# Fitting a minibinder to a charged helical surface

A surface that mixes charged and nonpolar side chains poses a double problem. A binder must cover the nonpolar groups while offering partners to the polar groups it takes away from water. The helical site considered here, on a GTP-binding protein from Gammaproteobacteria, sets arginines, histidines and glutamates among leucines and valines.

Target sequence: MSLPPHDFPHLVHELPEFRERIRVLQAEDAHFARLYERYLDVSRELHGLGQDGEPLTGQAAVLASRRVHLKGVLYEMLRGD

Starting minibinder, 78 residues: SKEREELIKKLIEKKIEFEEKILEALRKGNPKLVDLYLEIYKDFLKGARELVKDSPYFTESDDELIEAFRKAAEAQRQ

Backbone model:
Amino acid sequence: MSLPPHDFPHLVHELPEFRERIRVLQAEDAHFARLYERYLDVSRELHGLGQDGEPLTGQAAVLASRRVHLKGVLYEMLRGD
Amino acid sequence: SKEREELIKKLIEKKIEFEEKILEALRKGNPKLVDLYLEIYKDFLKGARELVKDSPYFTESDDELIEAFRKAAEAQRQ
């Protein structure tokens, strides 16, 4: 079970052209589903660190970079057929 | 090939596992362990790039993540 993000974009918002394929792979490909879960976890953690309006520092900057790289891996899985 | 696809999946899983270990070391405030794992991670990426030549999953964007980890570990030393 995942919580819907209110103020933080999730993968469908960033890659709207893949909306249906994201849904299908999340349901049917355990490898994709595991990586997508990691992406959601990092996204939630990053959102929590940014709620106070503080600049990104140390660990927050790492999480932001990791989120981008996880998105890149997921994008290549969505694109690679 | 099917063999190449299976290898790529395994390498991606190991890549993510290494990244999680580095992140955990950073969360625990252990920048020396972060540095150690980063060296191992860099060696792993070098091997993966040789094994799966031109795969989009093992690109120079990984070097950006390595730099982010390095900067975060350095900040902890202050």
């Amino acid at each position: 079970m995942s919580l819907p993000p209110h103020d933080f974009p999730h993968l469908v918002h960033e890659l709207p052209e893949f909306r249906e394929r994201i849904r299908v792979l999340q349901a049917e490909d355990a490898h994709f589903a595991r990586l997508y879960e990691r992406y959601l976890d990092v996204s939630r953690e990053l959102h929590g660190l940014g709620q106070d309006g503080e600049p990104l520092t140390g660990q927050a900057a790492v999480l932001a970079s990791r989120r981008v790289h996880l998105k890149g891996v997921l994008y290549e899985m969505l694109r690679g057929d | 090939s099917k063999e190449r696809e299976e290898l790529i999946k395994k390498l991606i899983e190991k890549k993510i596992e290494f990244e999680e270990k580095i992140l955990e070391a950073l969360r625990k405030g252990n920048p020396k362990l972060v540095d150690l794992y980063l060296e191992i991670y860099k060696d792993f990426l070098k091997g993966a790039r040789e094994l799966v030549k031109d795969s989009p999953y093992f690109t120079e964007s990984d070097d950006e993540l390595i730099e982010a980890f390095r900067k975060a570990a350095e900040a902890q030393r202050q």

All structures and changes in binding described here come from computation, not from measurement. Each step mutates the incumbent, the best design so far, and is judged against it. The first incumbent is the starting design, which has no reliably predicted binding mode.

## Step 1: E13D

E13D, in the binder's first helix, is computed to be favorable. A defined complex now emerges, with D13 hydrogen-bonding to target H31 and forming a salt bridge with R34. Aspartate keeps the negative charge on a shorter, less flexible side chain, which may position it better for this pair. The mutant becomes the incumbent.

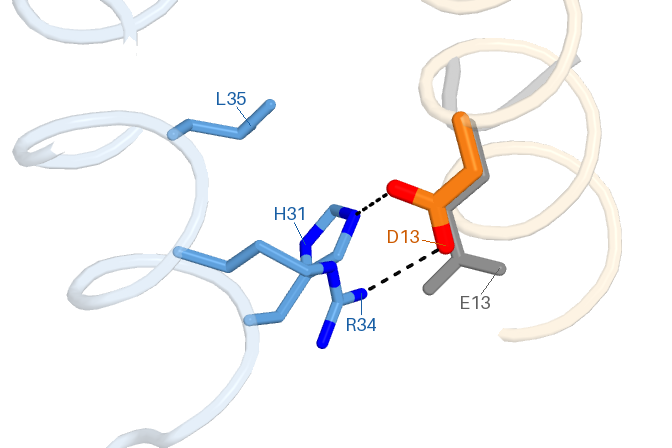
E13D beside target H31, R34 and L35, with the old side chain in gray, the new one in orange and target residues in blue. The close-ups each come from a single predicted structure, whose polar contacts are dashed; the description keeps to bonds found in a majority of the models.

## Step 2: E19R

With E19R, also in helix 1, the binder is predicted to bind far more weakly. E19 forms a salt bridge with target R66 and a hydrogen bond to H69, whereas the mutant has no dependable pose. A long, positive side chain facing R66 is probably repelled. E19 stays.

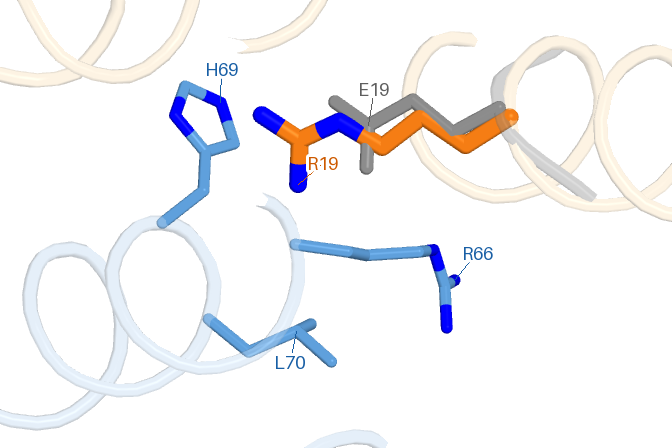
E19R, laid onto the incumbent's pose, near target R66, H69 and L70.

## Step 3: S61T

S61T, in helix 3, leaves predicted binding about the same. S61 only grazes target H69, while T61 hydrogen-bonds to it through the backbone. Elsewhere, binder L26 loses contact with target V62, so gain and loss may cancel. The mutation is not kept.

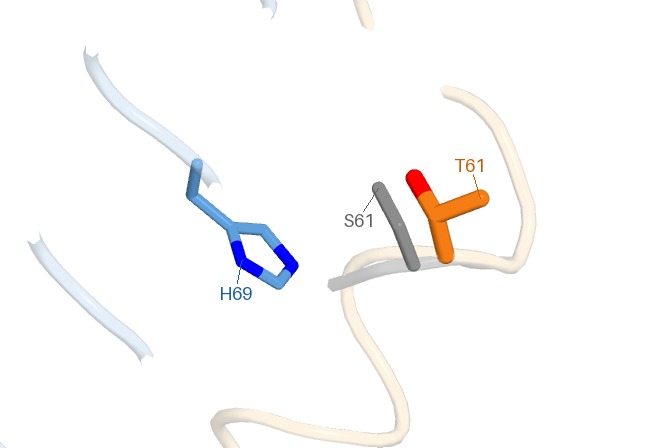
S61T next to target H69.

## Step 4: E19N

E19N underperforms badly in silico. The glutamate's links to target R66 and H69 give way to an uncertain placement of the whole binder. Asparagine can form hydrogen bonds, but it is one methylene shorter and may not reach. The incumbent stands.

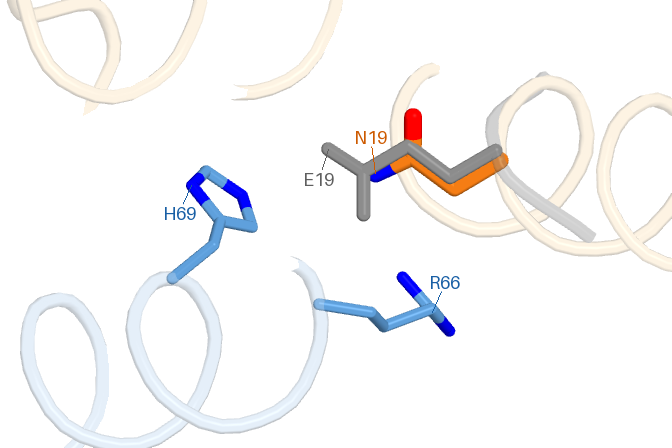
E19N with target R66 and H69.

## Step 5: L65V

The helix 3 mutation L65V is computed to be strongly unfavorable. L65 rests against target S65, R66 and H69, and with valine no convincing complex is found. The shorter side chain probably leaves this patch unfilled, and leucine is retained.

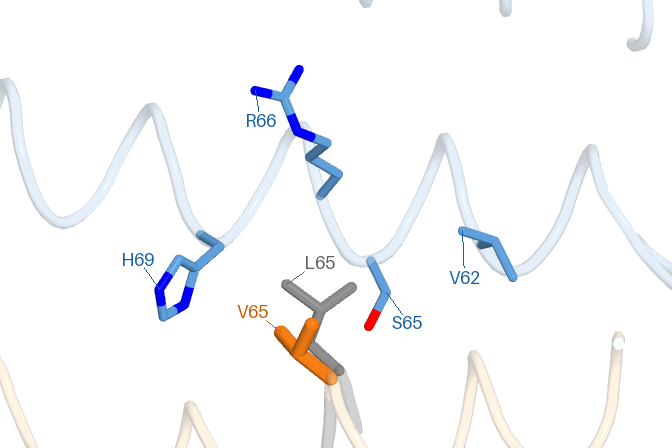
L65V, superimposed on the incumbent's pose, with target V62, S65, R66 and H69.

## Step 6: A68R

A68R makes little difference to predicted binding. In helix 3, alanine's nonpolar contact with target V62 is exchanged for an arginine hydrogen bond to target S65. The trade appears even, and the incumbent keeps A68.

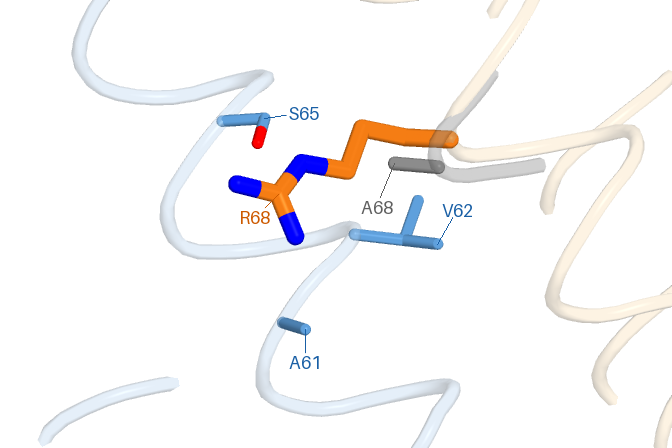
A68R near target A61, V62 and S65.

## Step 7: D62Q

D62Q, in helix 3, is computed to be roughly neutral. Glutamine still lies against target H69 but lacks the aspartate's hydrogen bond to it, while binder I16 gains contact with target R38. That hydrogen bond seems dispensable, or at least replaceable. D62 remains.

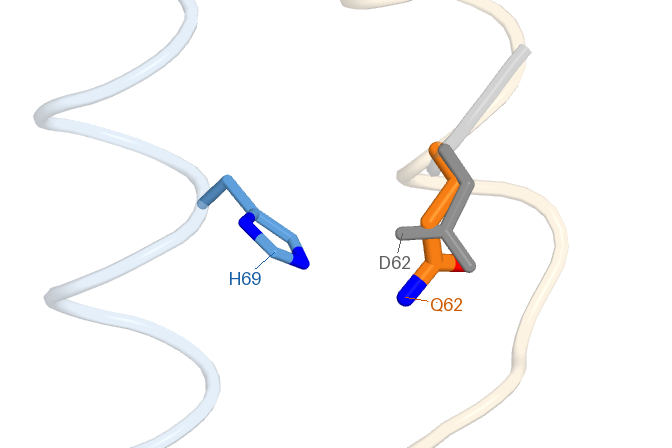
D62Q alongside target H69.

## Step 8: I12N, D13Y and R27L

Together, the helix 1 mutations I12N, D13Y and R27L are predicted to bind worse. In the incumbent, I12 touches target H31, D13 pairs with H31 and R34, and R27 forms a salt bridge with E45 while leaning on Q59. The mutant has no trustworthy pose. It gives up a nonpolar side chain and both charges at once, so no single mutation can be blamed, and none is kept.

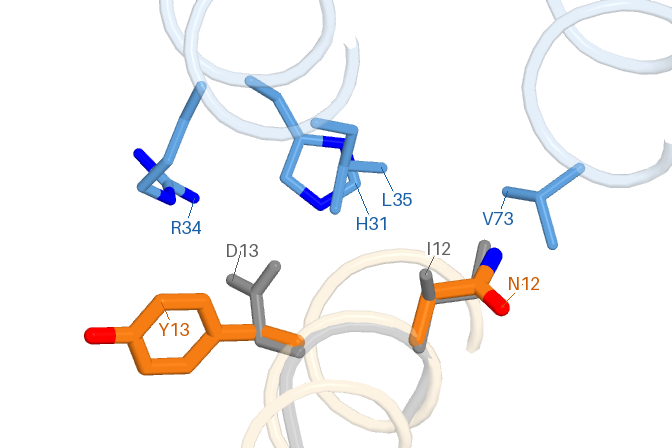
I12N and D13Y, laid onto the incumbent's pose, with target H31, R34, L35 and V73.

## Step 9: L65K

Predicted binding is far weaker with L65K. Leucine's packing against target S65, R66 and H69 is again lost along with a reliable pose. Lysine has length, but it lacks leucine's branch and would probably bring positive charge close to R66. The incumbent is unchanged.

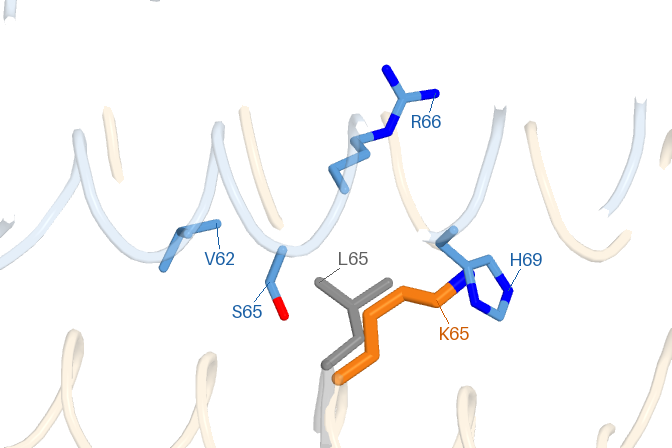
L65K, placed on the incumbent's pose, among target V62, S65, R66 and H69.

## Step 10: L65I

L65I underperforms in silico, though less severely than valine or lysine. It too yields no well-defined complex. Isoleucine matches leucine in size and hydrophobicity but branches nearer the backbone, which suggests that the patch at target S65, R66 and H69 discriminates by shape. L65 stays.

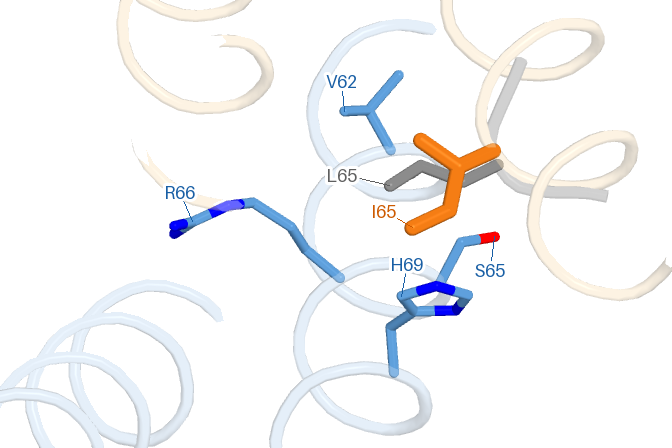
L65I with target V62, S65, R66 and H69.

## Step 11: A72Y

A72Y, in helix 3, is computed to be unfavorable. Alanine touches target G58, and tyrosine extends that contact to Q59 and V62, but binder L26 loses its own contact with V62. The ring may crowd an existing fit, so wider contact need not help. Alanine is retained.

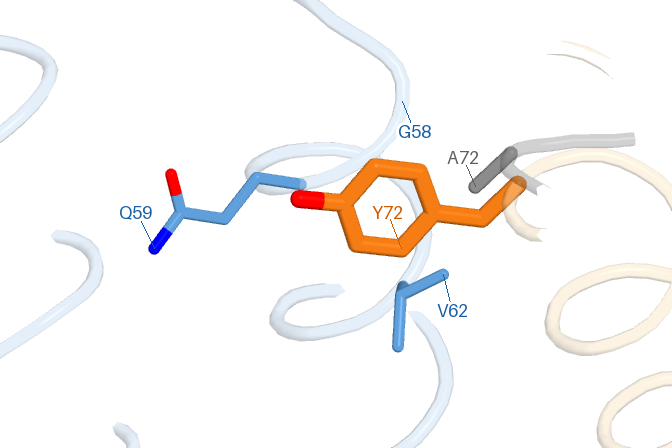
A72Y against target G58, Q59 and V62.

## Step 12: E19Q

The E19Q mutant is predicted to bind much more tightly. Glutamine gives up the salt bridge with target R66 but keeps the hydrogen bond to H69, and binder I16 gains contact with target L35.

The series at position 19 suggests that reach matters more than negative charge: glutamine is as long as glutamate, asparagine is shorter, and arginine is longer and positive. A neutral amide may also cost less to remove from water, although the contacts alone do not explain so large a gain. This mutant becomes the incumbent.

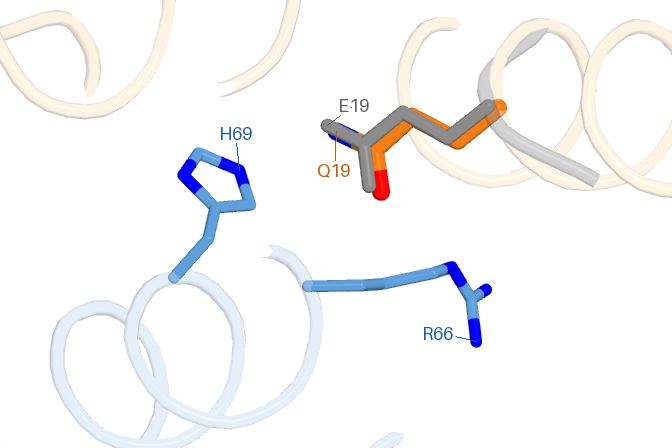
E19Q facing target R66 and H69.

## Step 13: L65A

L65A is predicted to bind far worse than the new incumbent. The contacts with target S65, R66 and H69 give way to an unresolved binding mode. A methyl group presumably covers too little of the patch, consistent with a need for leucine's size and shape. The mutation is discarded.

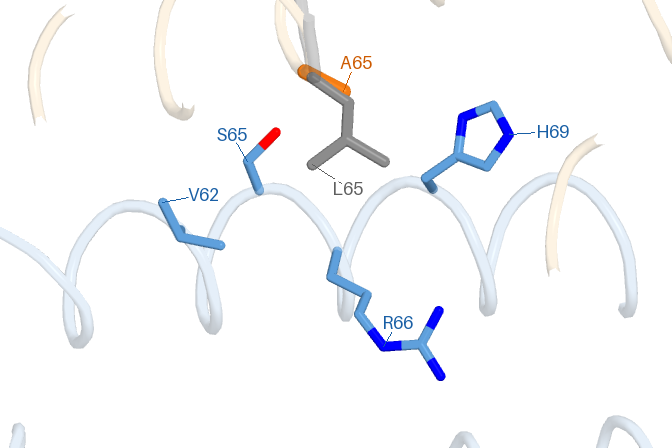
L65A near target V62, S65, R66 and H69.

## Step 14: E64K

E64K, in helix 3, produces no appreciable change in silico. Either side chain merely brushes target S65, which probably explains why reversing the charge is tolerated. Binder D62 loses its hydrogen bond to H69, again at little apparent cost. E64 stays.

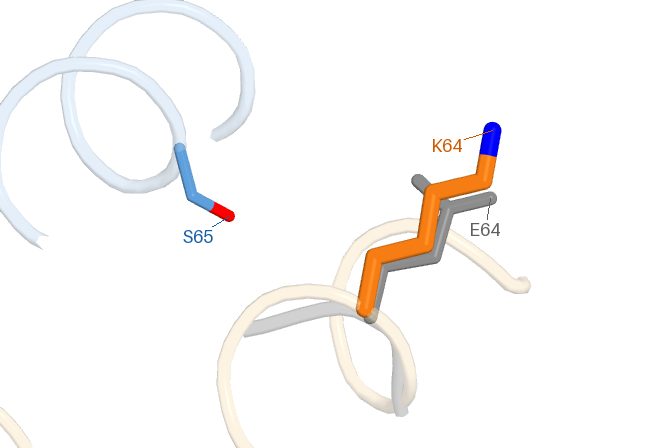
E64K beside target S65.

## Step 15: I16V, E20D and I22A

The helix 1 combination I16V, E20D and I22A outperforms the incumbent in silico. Where I16 touches target L35, V16 lies against R38, and its backbone hydrogen-bonds to R66. D20 keeps the glutamate's salt bridges with R38 and R66, though not its packing against R38. Position 22 has no lasting target contact before or after.

Elsewhere, the backbone of binder K9 gains a hydrogen bond to H31, I12 reaches target V73, and D62 loses its hydrogen bond to H69. Smaller side chains may let the helix settle closer, but the credit cannot be divided among the mutations. All three are carried forward.

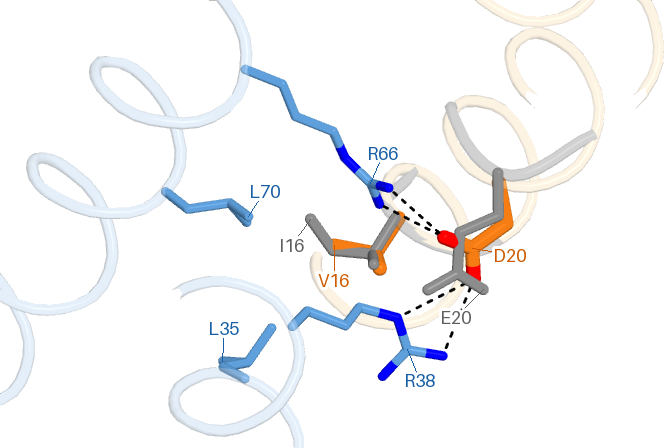
I16V and E20D with target L35, R38, R66 and L70.

## Step 16: Y57F

Predicted binding is essentially unchanged by Y57F, in a binder loop. Both rings lie against target V73, E76 and M77, but phenylalanine lacks the tyrosine's hydrogen bonds to the backbone of E76 and M77. Binder Q19 gains contact with R66. The hydroxyl appears optional, and the incumbent keeps Y57.

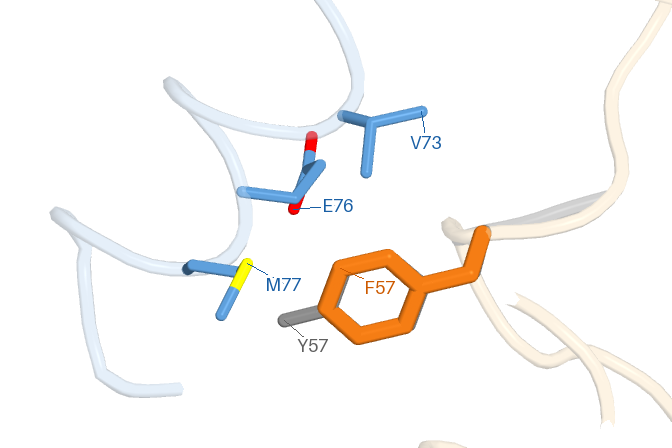
Y57F against target V73, E76 and M77.

## Step 17: D62Y

D62Y is computed to be highly unfavorable. Tyrosine, like aspartate, contacts target H69, and the backbone of binder L65 gains a hydrogen bond to target S65. However, helix 1 loses the K9 and V16 backbone hydrogen bonds and the I12 contact with V73. Since glutamine is tolerated here in step 7, the ring's bulk is a likelier cause than the lost charge, perhaps by shifting the binder. D62 is retained.

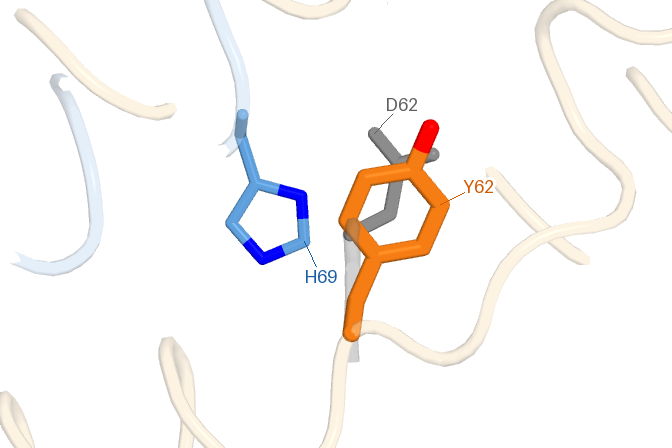
D62Y next to target H69.

## The resulting design

The best design is the incumbent from step 15, carrying E13D, I16V, E19Q, E20D and I22A. It is predicted to bind far better than the start, with a confidently modelled interface.

Final sequence: SKEREELIKKLIDKKVEFQDKALEALRKGNPKLVDLYLEIYKDFLKGARELVKDSPYFTESDDELIEAFRKAAEAQRQ

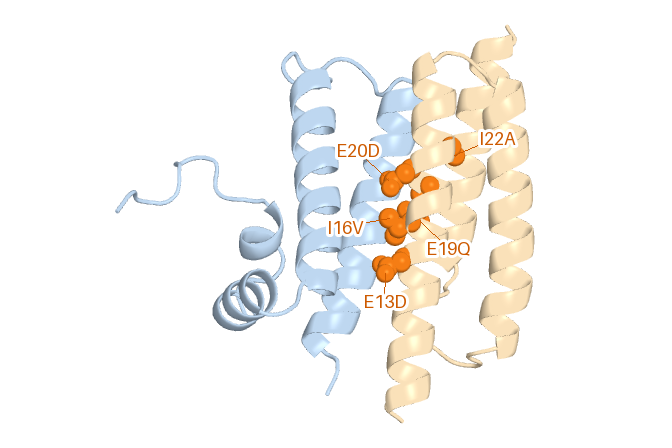
The whole final complex, with the target in pale blue, the binder in pale orange and side chains that differ from the start as orange spheres.

## What this target wants from a binder

Along helix 1, the predictions favor short acids at position 13, facing target H31 and R34, and at position 20, between R38 and R66, although D20 is tested only in combination. Position 19 does best with glutamine, a neutral side chain long enough to hydrogen-bond to R66 and H69. Binder R27 supplies the opposite charge to target E45.

Nonpolar contacts complete the modelled interface. Binder I12 covers target H31, L35 and V73, V16 meets R38, L23 meets L63, and L26, A68 and F69 gather around V62. Either aromatic ring tried at position 57 suits V73, E76 and M77. Position 65 is especially exacting: against target S65, R66 and H69, leucine is favored over every alternative tried.

The predictions tolerate the changes tried at positions 61, 64 and 68. They argue against arginine or asparagine at 19, smaller, differently branched or positive side chains at 65, and bulky rings at 62 and 72.